# Nanobody variants against a bacterial tetratricopeptide repeat protein

Target, a bacterial tetratricopeptide repeat protein (possibly a single domain of it): MPSSDLTARMYFDQGQTAFTRGDYSGAEEYFKKAVEKDPQYHEAHRFLAESFEKQGFAHRARNAWERLHRITRDTAEQAEIKKRIDAL

Starting nanobody, numbered sequentially along the chain: DVQLVESGGGLVQAGGSLGLSCAASGTSRIIGSMGWYRQAPGKQREMVATSFESGSALYADSAKGRFTISRDNAKNTVYLQMNSLKPEDTAVYYCNYHIMPSINHLEEYWGQGTQVTVSS

Here is the predicted structure of the unmutated complex.
Amino acid sequence: MPSSDLTARMYFDQGQTAFTRGDYSGAEEYFKKAVEKDPQYHEAHRFLAESFEKQGFAHRARNAWERLHRITRDTAEQAEIKKRIDAL
Amino acid sequence: DVQLVESGGGLVQAGGSLGLSCAASGTSRIIGSMGWYRQAPGKQREMVATSFESGSALYADSAKGRFTISRDNAKNTVYLQMNSLKPEDTAVYYCNYHIMPSINHLEEYWGQGTQVTVSS
């Protein structure tokens, strides 16, 4: 679930810090860097999608959730993501 | 310029404990990670523990349960508490910082190292 790439982890950590303080635009930038570094980084994709939702960017949020859905193999998680996509 | 200074190394009996510290000077920039690596004679340098800005941490399997990393962001200082030390922990321990001047740029800094020797 966490990335094994230290640089991706650093970007993710910075994104979470921004997200927690309500800086969703800044969080989005960091999470984008995390997923660029590790395209399989599930948590980073999830928080990127949530960052878009918090900003009211429904189309971008849907696209980010769809990317996460494509790399997700766990059935329960896939269903959860589908539900998030359908609600947008 | 960024300078890292390690301290706390030394000679200790197996089963004992040591605390390492490493302070960074010359920066007010975001420090993305503060961590410890070690290199034993004839071996490659390996990560021991890394602390991220949020306070979350990553440990090598060999360190889990025995070593604890912590950081004081106000002092730009990282600490490594090493308990239940074994002869195989004998190595030069290096602190390592990653600094992010911008989102697209990472700078890496290393200390000079501090020797830890664990006698049987």

All structures here are models, and computation, not experiment, decided whether each replacement strengthened, weakened or maintained binding.

## 1. p.Ser54Glu

Replacing the nanobody's Ser54 in CDR2 with glutamate sent computed binding sharply down from that of the starting design. The serine had hydrogen-bonded to the target's Asp13 through both its backbone and its side chain. Glutamate has no hydroxyl to donate, and it would bring a negative charge up to the aspartate, which probably accounts for the loss. The variant could not be placed reliably on the target, and the starting design remained the current lead.

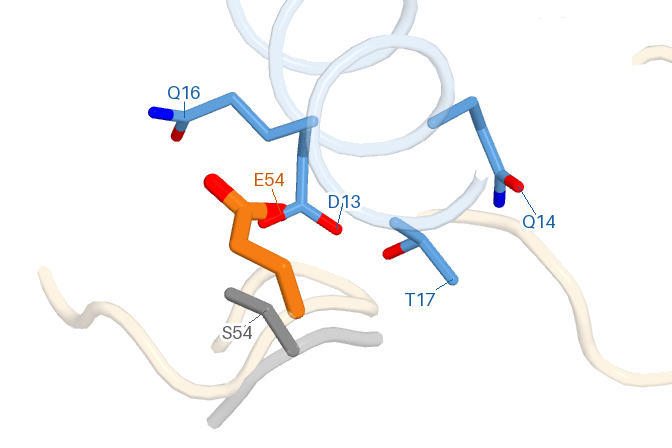
The p.Ser54Glu variant is laid onto the earlier pose near target Asp13, Gln14, Gln16 and Thr17, with the old side chain gray, the new one orange and target residues blue. Here and below, any dashes link polar atoms that lie close in one sampled model; only those that persist from model to model count as bonds in the text.

## 2. p.Asn104Asp and p.Leu106Ile

With these two CDR3 replacements, predicted affinity was plainly higher. The binder's Asn104 had made a hydrogen bond to the target's Lys33, and aspartate, nearly the same shape but charged, turned it into a salt bridge. Binder Leu106 had rested on target Met10, whereas isoleucine, which branches closer to the backbone, reached Tyr11 as well. Both changes made chemical sense, but they arrived together and neither could be credited alone. The pair was carried forward as the current lead.

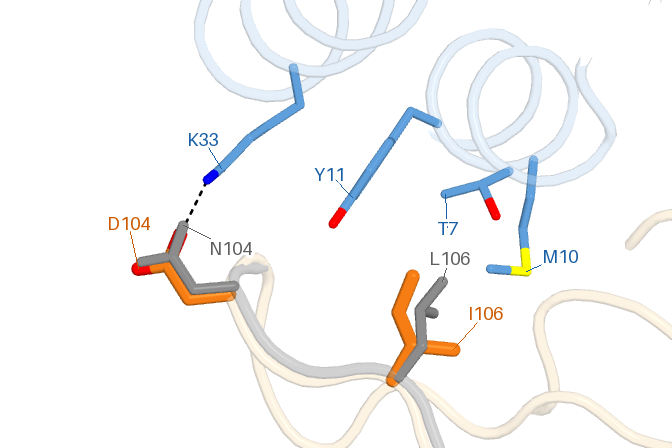
The p.Asn104Asp and p.Leu106Ile replacements are shown with target Thr7, Met10, Tyr11 and Lys33.

## 3. p.Phe52Ser

Serine at binder position 52, in CDR2, was predicted to destabilize the complex severely. The phenylalanine ring had lain across the target's Arg9, Met10 and Asp13, neighbours on the face of one helix. A small polar side chain would cover little of that surface, so the likely cause was lost nonpolar packing. No dependable binding mode emerged, and the current lead kept Phe52.

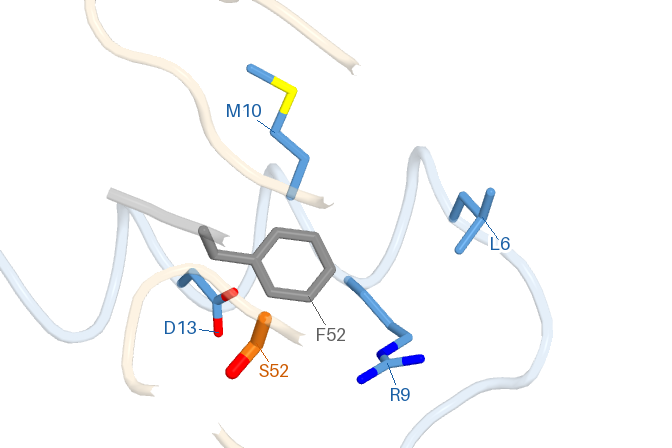
The p.Phe52Ser replacement is shown beside target Leu6, Arg9, Met10 and Asp13.

## 4. p.Phe52Gly

The modelled interaction also became much weaker when the binder's Phe52 was changed to glycine. This removed the whole side chain that had covered target Arg9, Met10 and Asp13, and again the complex had no well-defined arrangement. Glycine may also have loosened the loop, but the simplest reading of both results was that this position needed hydrophobic bulk. The variant was dropped.

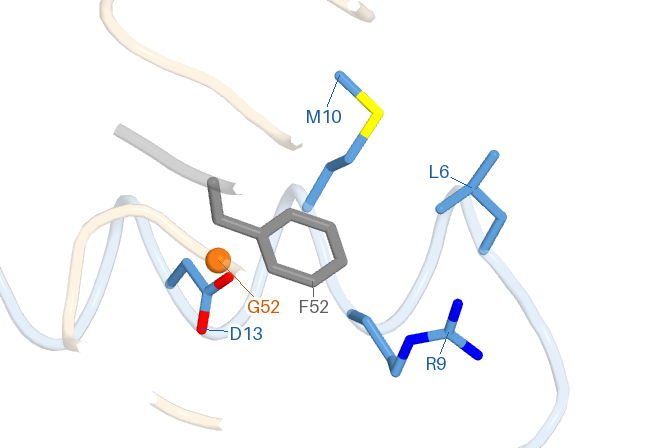
Target Leu6, Arg9, Met10 and Asp13 are drawn around the site of p.Phe52Gly.

## 5. p.Ile103Ser

Computed binding went down when serine took the place of the binder's Ile103 in CDR3. Isoleucine had nestled against the target's Glu29, Tyr30 and Lys33 while its backbone hydrogen-bonded to Tyr11. Serine preserved the backbone bond, still touched Tyr30 and Lys33, and even formed a hydrogen bond to Glu29. Apparently that polar contact, which has to compete with water, was worth less than the surface the isoleucine buried. The current lead stayed as it was.

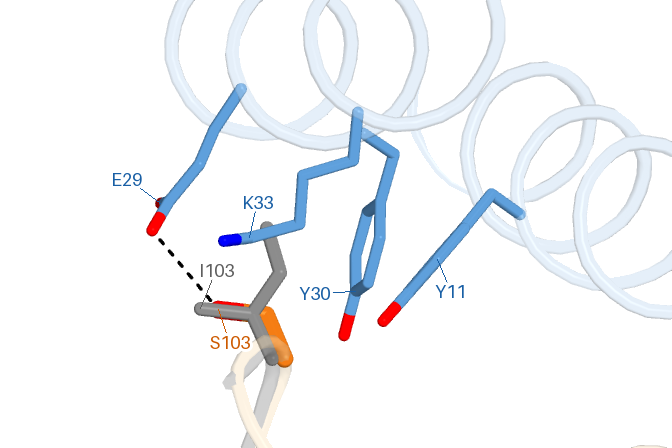
The p.Ile103Ser replacement is shown among target Tyr11, Glu29, Tyr30 and Lys33.

## 6. p.Ser33Leu

Leucine in place of the binder's Ser33, in CDR1, left predicted affinity about the same. The serine had only grazed target Met10, and leucine made fuller contact with both Met10 and Leu6. Elsewhere, however, binder Ser56 lost a hydrogen bond to target Asp13, and binder His98 came away from Met10. The gains and losses may simply have cancelled, and the replacement was not retained.

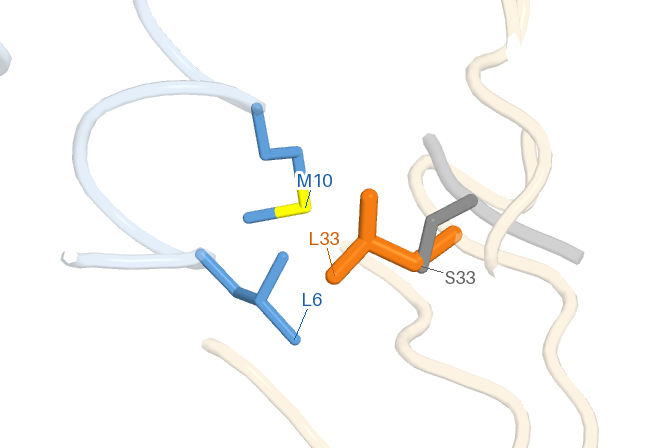
The p.Ser33Leu replacement is shown next to target Leu6 and Met10.

## 7. p.Gly32Arg

Putting arginine at binder position 32, also in CDR1, made the modelled interaction far weaker. Glycine had sat at the very edge of contact with the target's Met10 and Gln14. Arginine would have to fit a long chain and a positive charge beside a methionine and a neutral amide, which may have been too costly. With no trustworthy model of the bound variant, that remained an inference. The current lead was unchanged.

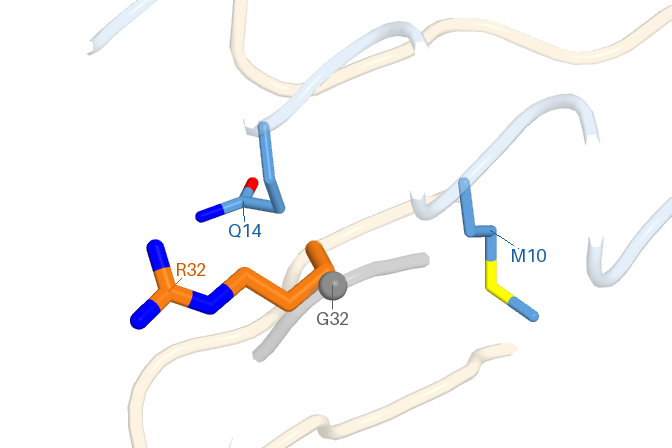
Target Met10 and Gln14 are drawn alongside p.Gly32Arg.

## 8. p.Ile103Leu

Exchanging the binder's Ile103 for its isomer leucine lowered predicted affinity. Leucine kept the backbone hydrogen bond to target Tyr11 and the contacts with Glu29, Tyr30 and Lys33, and it also leaned against Tyr11. The contacts therefore did not explain the decline. Perhaps the β-branched isoleucine fitted more snugly or held CDR3 in a better conformation. Ile103 stayed in the current lead.

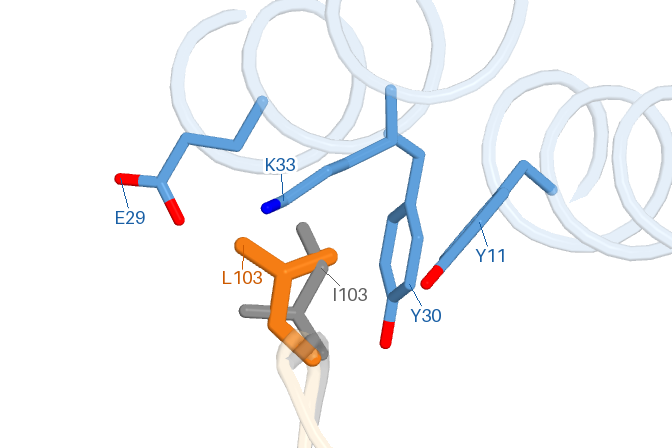
The p.Ile103Leu replacement is shown with target Tyr11, Glu29, Tyr30 and Lys33.

## 9. p.Glu53Gln

Computed binding held roughly steady after the binder's Glu53, in CDR2, became glutamine. The backbone hydrogen bond to the target's Asp13 survived, while the side-chain bond to Gln14 disappeared. Either that bond contributed little, or removing a negative charge from the vicinity of Asp13 made up for it. The variant did not displace the current lead.

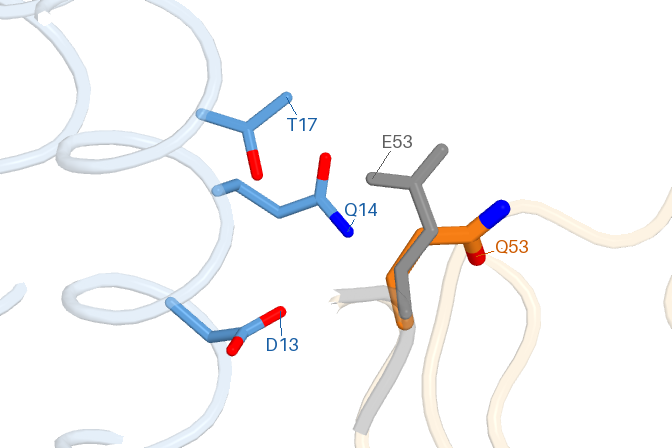
The p.Glu53Gln replacement is shown near target Asp13, Gln14 and Thr17.

## 10. p.Ile103Tyr and p.Asp104Tyr

Two adjacent tyrosines in CDR3 were predicted to destabilize the complex greatly. In the current lead, binder Ile103 fitted against target Glu29, Tyr30 and Lys33, with a backbone bond to Tyr11, and binder Asp104 paired with Lys33. The replacements removed the charge needed for that salt bridge and introduced large rings that may have crowded the site. The variant found no convincing position on the target, and the blame could not be divided between the two changes. Neither was kept.

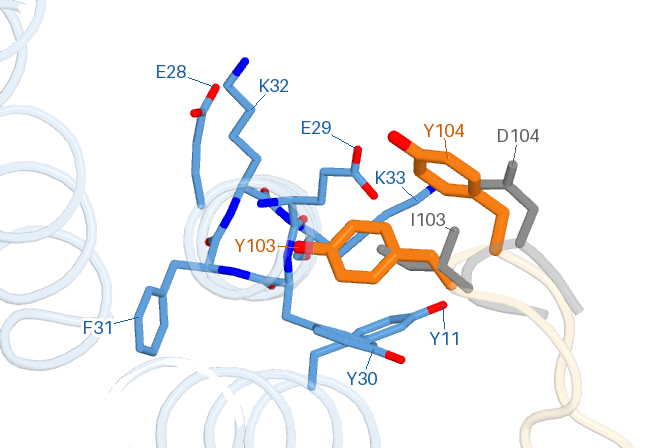
The variant with p.Ile103Tyr and p.Asp104Tyr is laid onto the earlier pose beside target Tyr11 and residues Glu28 through Lys33.

## 11. p.Ser33Pro and p.Leu58Ile

Predicted affinity was much lower with proline at binder position 33 in CDR1 and isoleucine at position 58 in CDR2. The original residues had made only glancing contacts, Ser33 with target Met10 and Leu58 with target Leu6 and Arg9, so losing them hardly explained the result. Proline restricts the backbone and lacks an amide hydrogen, and it might have distorted CDR1, but the isoleucine could not be ruled out. The bound geometry was uncertain, and both replacements were discarded.

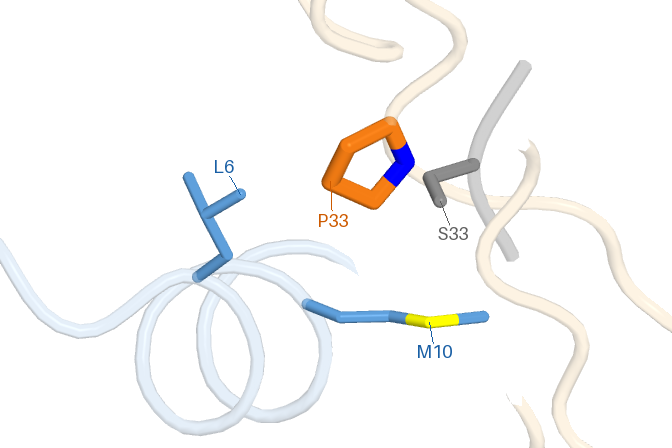
The p.Ser33Pro replacement is shown with target Leu6 and Met10.

## 12. p.Ile106Glu

The modelled interaction weakened when glutamate replaced the binder's Ile106 in CDR3. Isoleucine had covered target Met10 and Tyr11, whereas glutamate made no lasting contact, presumably because a carboxylate is better off in water than on that largely nonpolar patch.

The rest of the interface shifted too. Binder Glu53 lost its hydrogen bond to target Gln14, and binder Ile103 lost its backbone bond to target Tyr11. Binder Ser56 switched partners from Asp13 to Arg9, binder Leu58 met Leu6, and the backbone of binder Met100 bonded to Gln14. These new contacts evidently did not compensate, and the current lead kept Ile106.

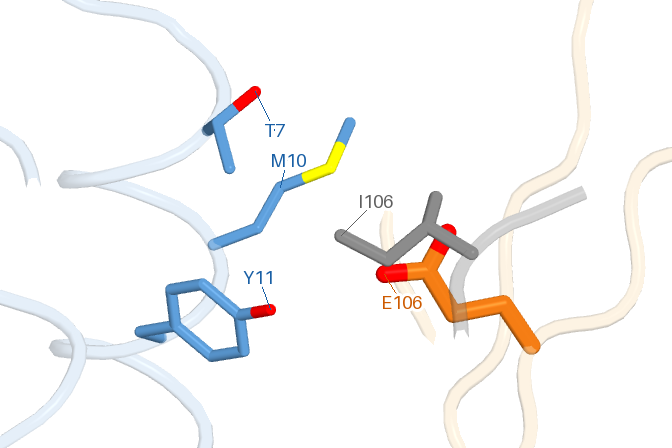
Target Thr7, Met10 and Tyr11 are drawn around p.Ile106Glu.

## 13. p.Leu58Met

Methionine at binder position 58, in CDR2, was predicted to stabilize the complex. Leucine had merely brushed the target's Leu6 and Arg9. The longer, unbranched methionine settled against Arg9 and reached Ser4, in a loop near the start of the target chain. The backbone of neighbouring binder Ala57 also gained a hydrogen bond to Arg9. A flexible side chain seemed to let this edge of CDR2 seat more closely, and the variant became the current lead.

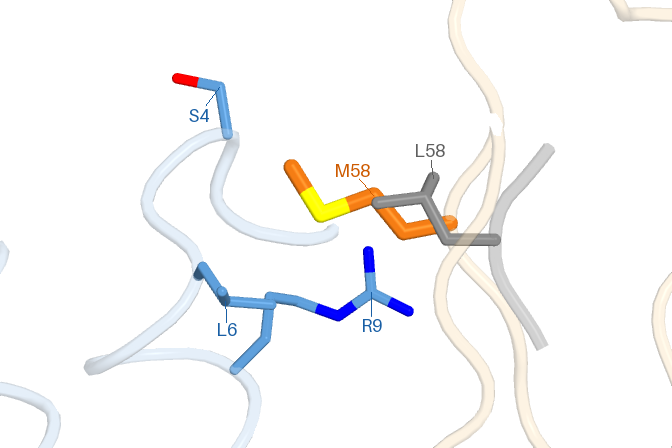
The p.Leu58Met replacement is shown with target Ser4, Leu6 and Arg9.

## 14. p.Gly32Ile

Computed binding went up when the binder's Gly32 in CDR1 was replaced by isoleucine. Where glycine had scarcely reached the target's Met10 and Gln14, isoleucine pressed against both, although binder Met100 gave up its own contact with Met10. There was evidently room for a side chain here, which suggested that arginine's problem had been its length or charge. A compact hydrophobic group suited the methionine much better. This variant took over as the current lead.

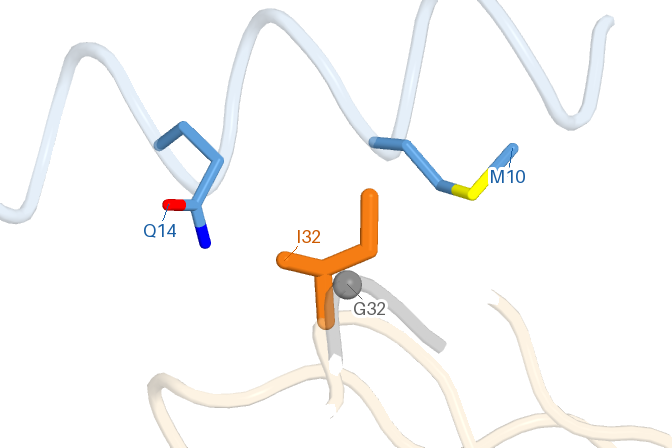
The p.Gly32Ile replacement is shown with target Met10 and Gln14.

## 15. p.Phe52Leu and p.Glu53Gln

Together, these CDR2 replacements made no appreciable difference to predicted affinity. By now the binder's Phe52 touched target Leu6 as well as Arg9, Met10 and Asp13, and leucine retained all but Leu6. Binder Gln53 kept the backbone bond to Asp13 and, this time, the bond to Gln14, while removing the like-charge approach between Glu53 and Asp13. Binder Ala57 lost its backbone bond to target Arg9. Small effects may have offset one another, but leucine appeared to supply the bulk that serine and glycine had lacked. The current lead stood.

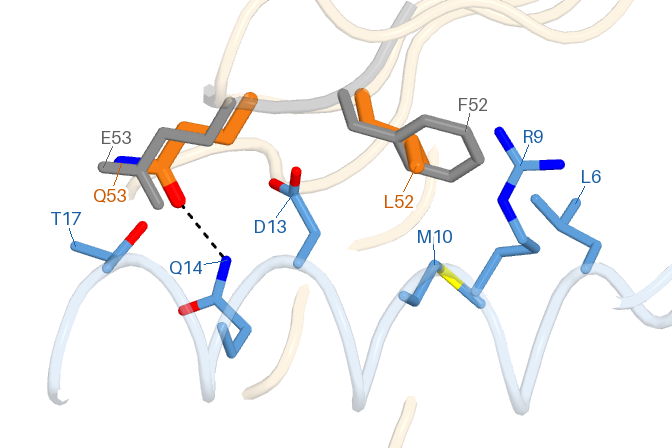
The p.Phe52Leu and p.Glu53Gln replacements are shown with target Leu6, Arg9, Met10, Asp13, Gln14 and Thr17.

## 16. p.Ser33Ala and p.Phe52Leu

The modelled interaction was about as strong with alanine at binder position 33 and leucine at 52 as in the current lead. Ser33 now lay against target Met10, and alanine did likewise, suggesting that the hydroxyl mattered little. Leu52 again held target Arg9, Met10 and Asp13 but missed Leu6, which binder Met58 picked up. Target Arg9 lost its bond to the backbone of binder Ala57 and gained one to binder Ser56. The contacts seemed to have been redistributed without net benefit, and neither replacement was adopted.

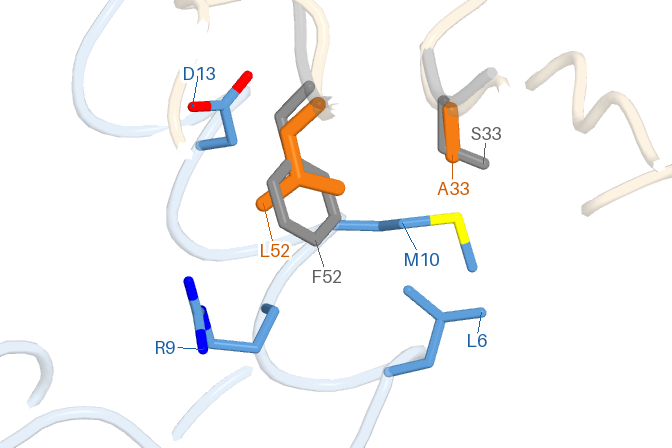
Target Leu6, Arg9, Met10 and Asp13 are drawn with p.Ser33Ala and p.Phe52Leu.

## The best design and what the predictions favored

The best design was variant 14, carrying p.Gly32Ile, p.Leu58Met, p.Asn104Asp and p.Leu106Ile. Its predicted affinity was far higher than that of the starting nanobody, though its interface was modelled with only moderate confidence.

Final sequence: DVQLVESGGGLVQAGGSLGLSCAASGTSRIIISMGWYRQAPGKQREMVATSFESGSAMYADSAKGRFTISRDNAKNTVYLQMNSLKPEDTAVYYCNYHIMPSIDHIEEYWGQGTQVTVSS

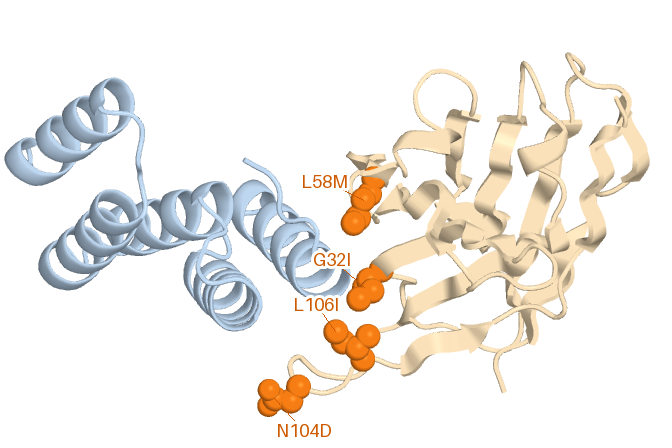
The whole final complex is shown with the target pale blue, the binder pale orange and the side chains that differ from the start as orange spheres.

The predictions favored a hydrophobic enclosure around the target's Met10, which was contacted by binder Ile32, Ser33, Phe52, His98 and Ile106. Position 52 needed a sizeable nonpolar side chain, either phenylalanine or, in the two combinations tried, leucine. Isoleucine suited positions 32 and 106, and it was also preferred at 103, against target Glu29, Tyr30 and Lys33. At position 58, methionine extended the interface toward target Ser4 and Arg9.

Around that core, the models favored well-matched polar partners: a small hydrogen-bond donor at binder position 54 for target Asp13, and aspartate at 104 for target Lys33, although the latter was introduced only alongside Ile106. Binder position 53, which reached Asp13 through its backbone, accepted glutamate or glutamine, and position 33 tolerated serine, leucine or alanine.

The predictions argued against glutamate at binder positions 54 and 106, arginine at 32, serine or glycine at 52, and serine or leucine at 103. They also disfavored paired tyrosines at 103 and 104, and proline at 33 combined with isoleucine at 58. Overall, computed binding was best with closely fitting nonpolar side chains over the target's Met10 and Tyr11, and with complementary polar groups facing its Asp13 and Lys33.